# Mutating a nanobody against 1,4-dihydroxy-2-naphthoyl-CoA hydrolase

The target was 1,4-dihydroxy-2-naphthoyl-CoA hydrolase from Trichodesmium erythraeum.

Target sequence: MSFYYRRIVHFQDTDAAGVVYFVNVLAICHEAYEASLAAFDINLKVFFSNQEIAIPIIHANVDFRRPMFCGDELTIELMPKTWGDDEFEISYQVFLKEVGKKWAARASTKHVCIHPQSKSRQKLSDEIRRWLLSFQTF

Starting nanobody, numbered sequentially rather than by an antibody scheme: EVQLVESGGGVVQPGGSLRLSCAASGFIFSFFPMSWVRQAPGKGPEWVSSITVLGKKKLYADSVKGRFTISRDNSKNTLYLQMNSLRPEDTALYYCARDNVYDANTGTYGGFDHSSQGTLVTVSS

Folding the sequences together gives this model.
Amino acid sequence: MSFYYRRIVHFQDTDAAGVVYFVNVLAICHEAYEASLAAFDINLKVFFSNQEIAIPIIHANVDFRRPMFCGDELTIELMPKTWGDDEFEISYQVFLKEVGKKWAARASTKHVCIHPQSKSRQKLSDEIRRWLLSFQTF
Amino acid sequence: EVQLVESGGGVVQPGGSLRLSCAASGFIFSFFPMSWVRQAPGKGPEWVSSITVLGKKKLYADSVKGRFTISRDNSKNTLYLQMNSLRPEDTALYYCARDNVYDANTGTYGGFDHSSQGTLVTVSS
């Protein structure tokens, strides 16, 4: 199952050529991640400032297919998938207006759970595991 | 099979109250944000209210703020809408829906994934 995030391309998302700057595709995808966590009652301020658990991104990629311009309506499809008990990957597809058309951009991010001070791997928290399970049911 | 069954509708005078219920089955209810949507005669669907998976955040359309309260009981797989101070313009067929879409432009949930009959609310003098 997927989560969908809708937003309009803002002027600040674009570069000197008038298209979404490549770095900002990942930022827009991260907005979708944040919106999904919030819908699951994860307090983002607490989550991203947690001194016992950090979930850094250790790998990201983006593929571009079509330019996106200021004023375009985007739908971002978010699909997380667990890889064991201490990491997960999020797949993103970015559509101009409608899901089910060919994607304009796609991305993925790999997230690992660590203790911030020791940098040692640790198990994902119960709240993140429940969030992940909501996408992997049936 | 995902099933959503609404109840609690009826005829009520202006200023009255009703409590709608939505019984969910065929999916893990506690994993999904939920919404109430209404459709007045001859009009398209209108989003009414949404609630997050644990109920910590509740969102309302401007037209119902202060009058309607959404709630959920995850142990009973049931969604509720308490409707107070009802007005004739609240007359509509009311549906519950499982949400999986957030629209940042409007700050509302959408997706309105429903195949239910709904429950009719009629507010008249």

Nothing here was measured experimentally; all structures and effects on binding are computational predictions.

Trial 1. The binder mutation I28E ranked higher than the starting design. I28 had rested against target T137, whereas E28 had no lasting partner, and nearby binder F31 gained a contact with target F40. Glutamate may have suited a partly exposed position better than isoleucine, although no direct contact of E28 explained the gain. This variant became the parent, the design on which further mutations were made.

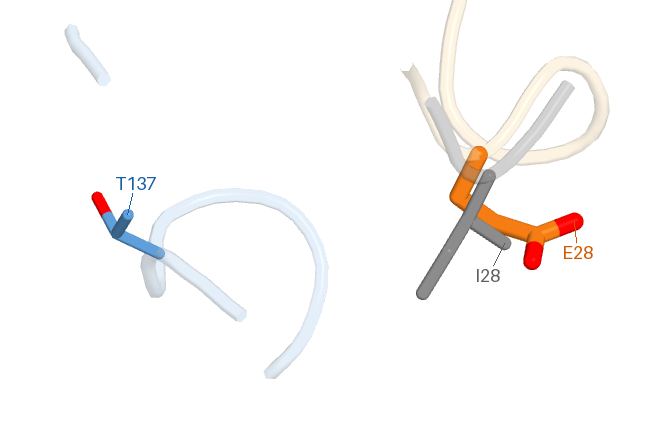
I28E beside target T137, with the old side chain in gray, the new one in orange and the target in blue. Here and below, any dashes link polar atoms that lie close in one sampled model; the text follows the consensus of the predictions, so the two can differ.

Trial 2. With T52G and K56G, computed binding went down sharply. Binder T52 had packed against target A39 and D41 and hydrogen-bonded to D41, while binder K56 also lay against D41. Both glycines only grazed that aspartate, and binder F31 and V53 lost contact with target F40. Removing the side chains probably left the loop less well packed and more flexible. The parent was kept.

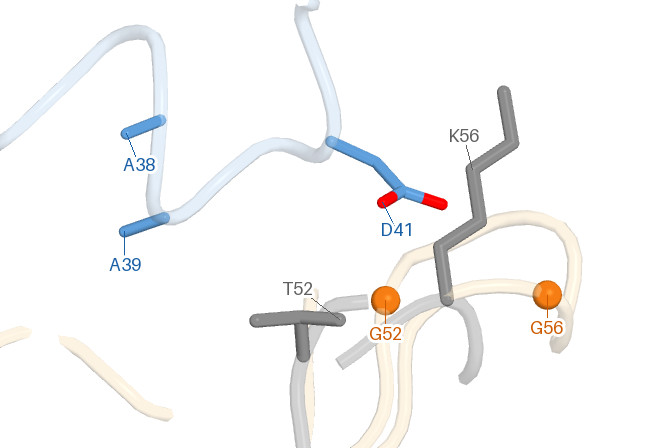
T52G and K56G with target A38, A39 and D41.

Trial 3. The pair F32Y and N100R scored above the parent. Either ring at binder position 32 touched target M1. Binder N100 had contacted only target Y4, through packing and a backbone hydrogen bond. R100 kept that bond, packed against target M1, F3, S134 and F135, and hydrogen-bonded to S134 and the backbone of S2. Its long side chain and polar tip appeared to bridge the target's N-terminal segment and C-terminal helix, though this trial alone could not divide the credit. Both mutations were carried forward.

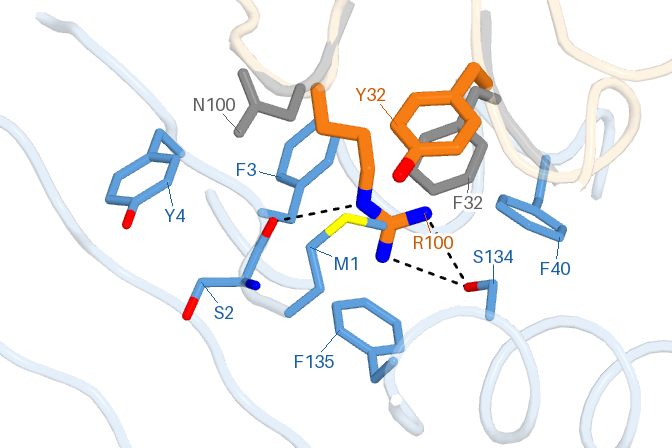
N100R and F32Y among target M1, S2, F3, Y4, F40, S134 and F135.

Trial 4. Predicted affinity was far lower with F31Y, R100N and Y109F. The aromatic exchanges preserved their contacts, binder position 31 with target L133, S134 and F138, and position 109 with target A39. Binder N100 still bonded to the backbone of target S2 and Y4 but no longer reached M1, F3, S134 or F135. That shorter reach was the likeliest cause, and a new salt bridge from binder D103 to target R6 did not make up the loss. None of the mutations was retained.

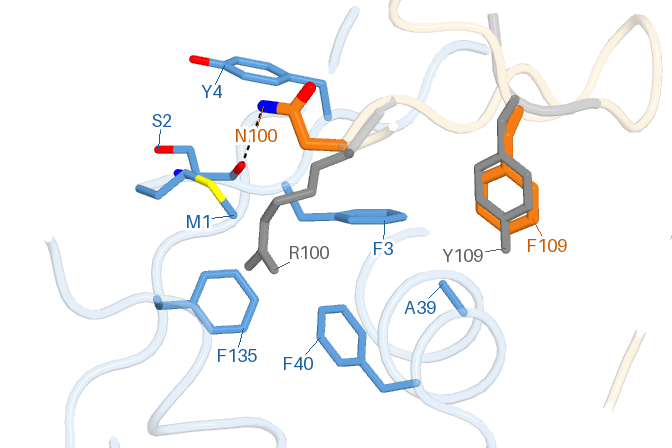
R100N and Y109F with target M1, S2, F3, Y4, A39, F40 and F135.

Trial 5. A variant carrying F31Y, T52G and V53S ranked much lower than the parent. Binder Y31 kept the contacts of the phenylalanine. S53 gave up packing on target A39 while adding hydrogen bonds to target F40 and D41, and G52 lost the threonine's packing and its bond to D41. Binder R100 also slipped off target M1 and F3. The added polar contacts seemed a poor substitute for close packing, but no single mutation could be blamed, and the variant was dropped.

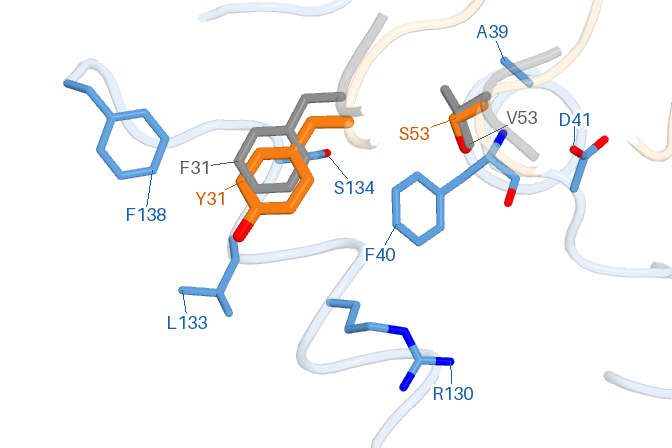
F31Y and V53S with target A39, F40, D41, R130, L133, S134 and F138.

Trial 6. R100N alone scored far below the parent. The asparagine touched target M1 and Y4 and kept the bonds to the S2 and Y4 backbone, but the contacts with target F3, S134 and F135 disappeared. This single change established the value of binder R100 in the predictions, probably because asparagine was too short to span the gap to the helix. Arginine stayed.

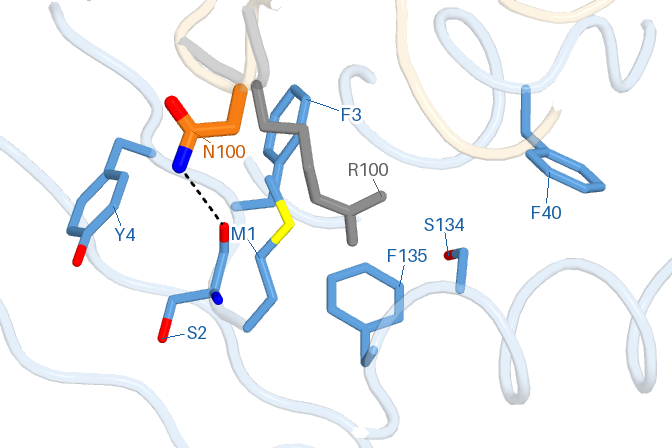
R100N among target M1, S2, F3, Y4, F40, S134 and F135.

Trial 7. Combining K56N, R100M and A104D sent computed binding down steeply. Binder N56 still engaged target D41, and D104 added a contact with target R7 while keeping its backbone bond to R6. Binder M100 packed against target M1, S2, F3, F40 and F135, but lacked the arginine's hydrogen bonds to S2 and S134. Backbone bonds from binder V53 to target A39 and from binder G55 to target D41 were also lost. Hydrophobic packing at position 100 apparently could not replace a polar tip, although the other mutations may have contributed. The parent was unchanged.

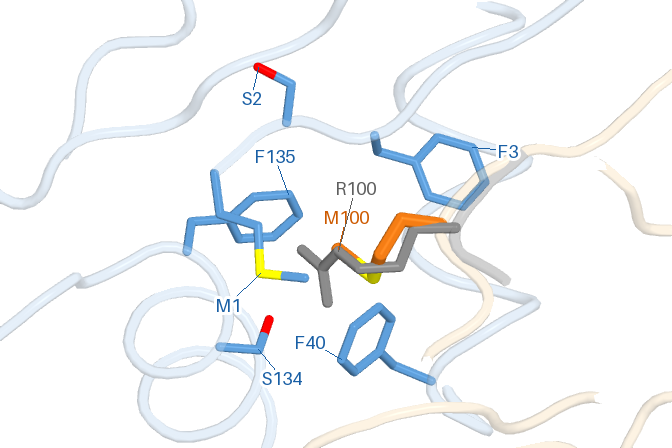
R100M with target M1, S2, F3, F40, S134 and F135.

Trial 8. T52I with K56Y gave a much lower predicted affinity. Both new binder residues packed against the same target residues as before, but neither hydrogen-bonded to target D41, and binder V53 lost its backbone bond to target A39. Isoleucine is branched like threonine but has no hydroxyl to offer a carboxylate, and the bulkier pair may also have displaced the loop. Both mutations were discarded.

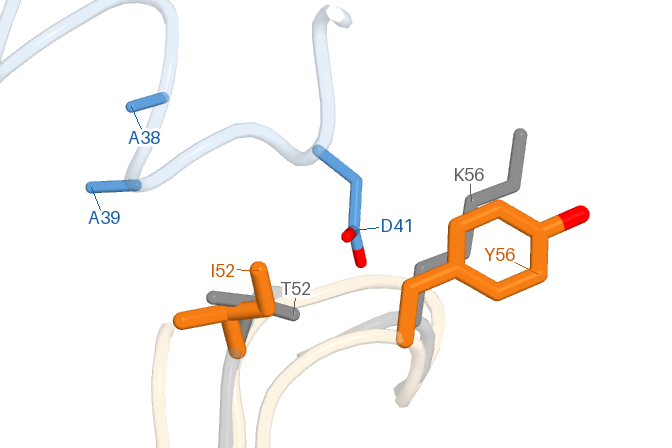
T52I and K56Y beside target A38, A39 and D41.

Trial 9. Y32F and K57R ranked about level with the parent. Binder F32 touched target M1 as the tyrosine had, and R57, like the lysine, only brushed target D41. The hydroxyl at position 32 therefore seemed dispensable, which pointed to N100R as the source of the gain in trial 3. The parent kept Y32 and K57.

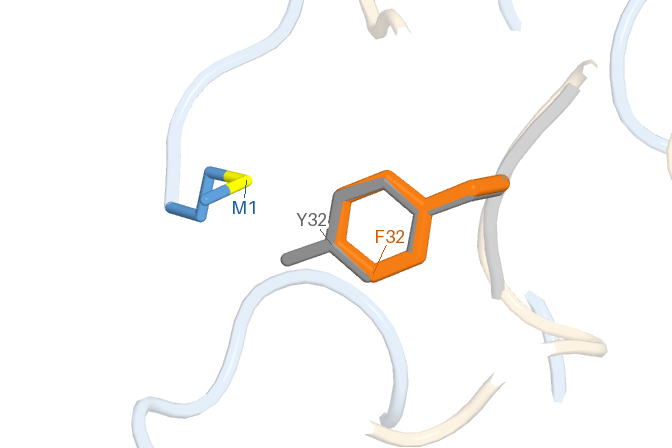
Y32F next to target M1.

Trial 10. The set K56H, R100H and D103E scored far below the parent. Binder E103 lay against target R6 just as the aspartate had. H56 still touched target D41, but the backbone bonds to that residue from binder positions 55 and 56 were gone. H100 contacted only target M1 and Y4, leaving S2, F3, S134 and F135 behind. Losses at either site could have accounted for the result, and the set was not adopted.

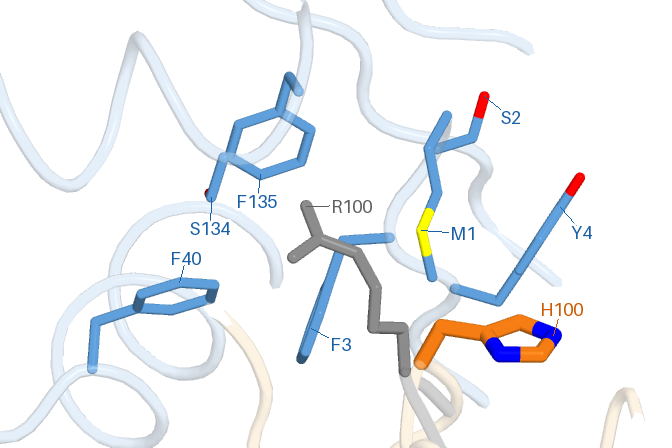
R100H among target M1, S2, F3, Y4, F40, S134 and F135.

Trial 11. Computed binding went up slightly with L54Y, V101Y and G110D. Binder Y54 kept the leucine's contacts with target D41 and added a hydrogen bond to target R130, which a leucine side chain cannot make. Y101 packed on target Y4 and R6 as valine had. G110 had grazed target R6, whereas D110 had no persistent contact. The new bond or the larger surface at position 101 might have helped, but their effects were not separated. All three mutations passed into the new parent.

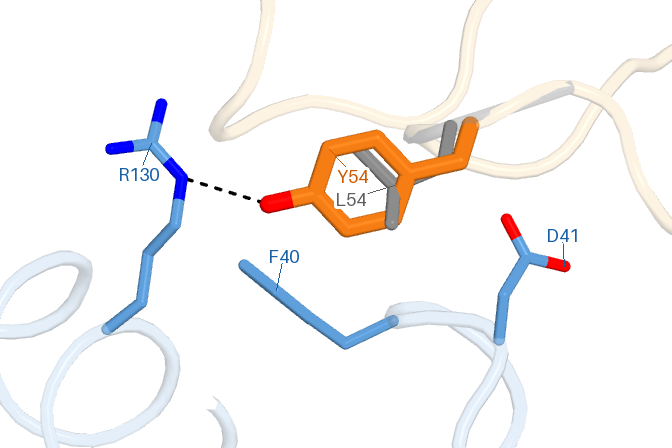
L54Y with target F40, D41 and R130.

Trial 12. Y54R left predicted affinity essentially unchanged. Binder R54 kept the contacts with target D41 and added a bond to its backbone. It packed against target R130 instead of hydrogen-bonding to it, bringing two positive charges close together. The added contacts may have offset the repulsion, or the position may simply have been tolerant. Y54 was retained.

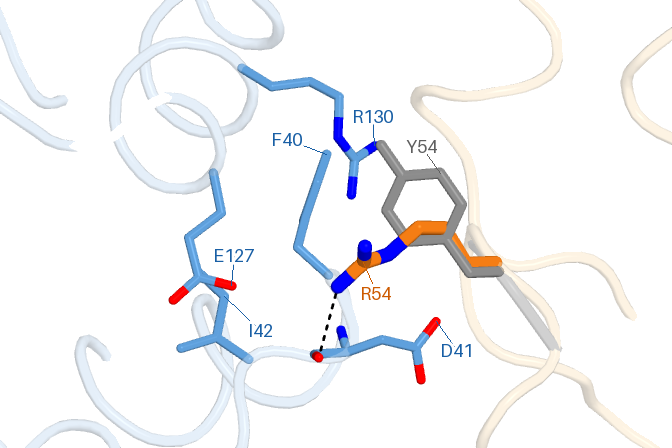
Y54R with target F40, D41, I42, E127 and R130.

Trial 13. Together, T52G, R100M and Y101V ranked far lower than the parent. Binder V101 still lay on target Y4 and R6, but G52 lost the hydrogen bond to target D41. M100 traded the bonds to target S2 and S134 for packing on F40 and F135, and binder V53 lost its backbone bond to target A39. The changes at positions 52 and 100 echoed earlier trials and were the probable causes. The parent stood.

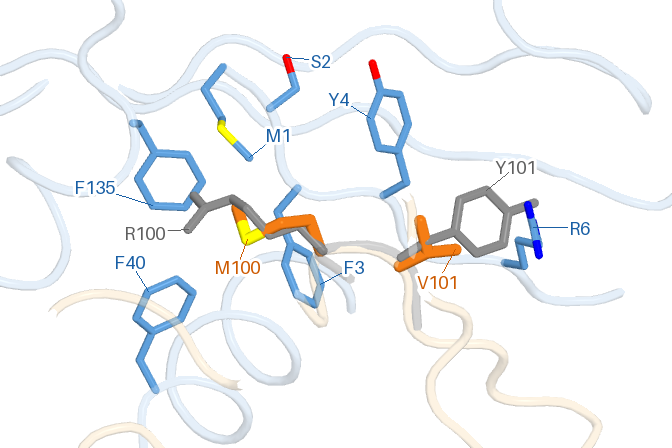
R100M and Y101V with target M1, S2, F3, Y4, R6, F40 and F135.

Trial 14. K56N and Y101V scored about the same as the parent. Binder N56 preserved the packing and backbone bond to target D41, and V101 preserved the packing on target Y4 and R6. Neither mutation was thus likely to have driven the losses in trials 7 and 13. The bond from binder Y54 to target R130 also vanished at no evident cost, so the contacts left the small gain of trial 11 unexplained. The parent was not replaced.

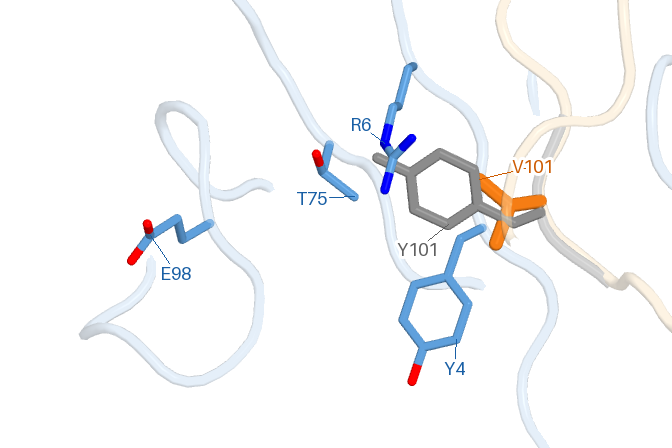
Y101V with target Y4, R6, T75 and E98.

Trial 15. Predicted affinity was much lower after R100F, Y101Q and Y109M. Binder Q101 kept the contacts with target Y4 and R6, while M109 scarcely reached target A39, on which the tyrosine had rested. F100 retained only the packing on target M1 and the backbone bond to Y4, and binder V53 again lost its bond to target A39. A rigid, nonpolar ring probably could not reproduce the arginine's links to target S2 and S134, although looser packing at position 109 may also have mattered. These mutations were rejected.

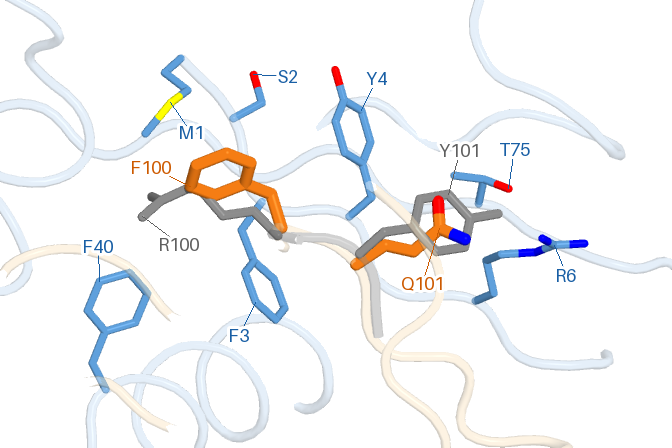
R100F and Y101Q with target M1, S2, F3, Y4, R6, F40 and T75.

The best design was the one made in trial 11, carrying I28E, F32Y, L54Y, N100R, V101Y and G110D. It ranked far higher than the starting nanobody, and its interface was predicted with confidence.

Final sequence: EVQLVESGGGVVQPGGSLRLSCAASGFEFSFYPMSWVRQAPGKGPEWVSSITVYGKKKLYADSVKGRFTISRDNSKNTLYLQMNSLRPEDTALYYCARDRYYDANTGTYDGFDHSSQGTLVTVSS

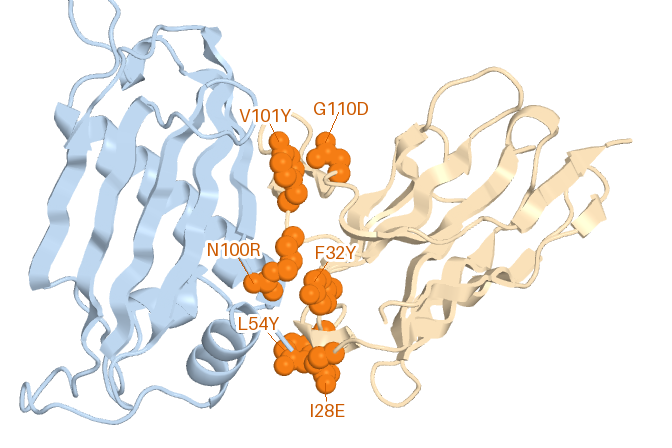
The final complex, with the target in pale blue, the binder in pale orange and the side chains that differ from the start as orange spheres.

Against this target, the predictions most clearly favored arginine at binder position 100, long enough to pack on target M1 and F3 and able to hydrogen-bond to both S2 and S134. Asparagine there was far worse on its own, as was every combination containing methionine, histidine or phenylalanine. Binder residues 100, 102 and 104 also paired through their backbones with the target strand at Y4 and R6, while position 101 accepted either valine or tyrosine.

The predictions also favored a binder loop at positions 52 to 56 that surrounded target D41 with hydrogen bonds, using a small hydroxyl-bearing threonine at 52 and the backbone at 54 to 56, with V53 held against target A39 and F40. Glycine or isoleucine at 52, and glycine, tyrosine or histidine at 56, appeared only in much poorer variants, though never alone. Tyrosine or arginine served at 54, and lysine or asparagine at 56.

Around these two sites, the favored design kept aromatic side chains at binder 31 against the target's C-terminal helix, at 32 against target M1 and at 109 against target A39, with glutamate preferred to isoleucine at 28. The changes to avoid, as modelled, were those that shortened the reach of position 100 or gave up hydrogen bonds to target S2, S134 and D41 in exchange for hydrophobic bulk.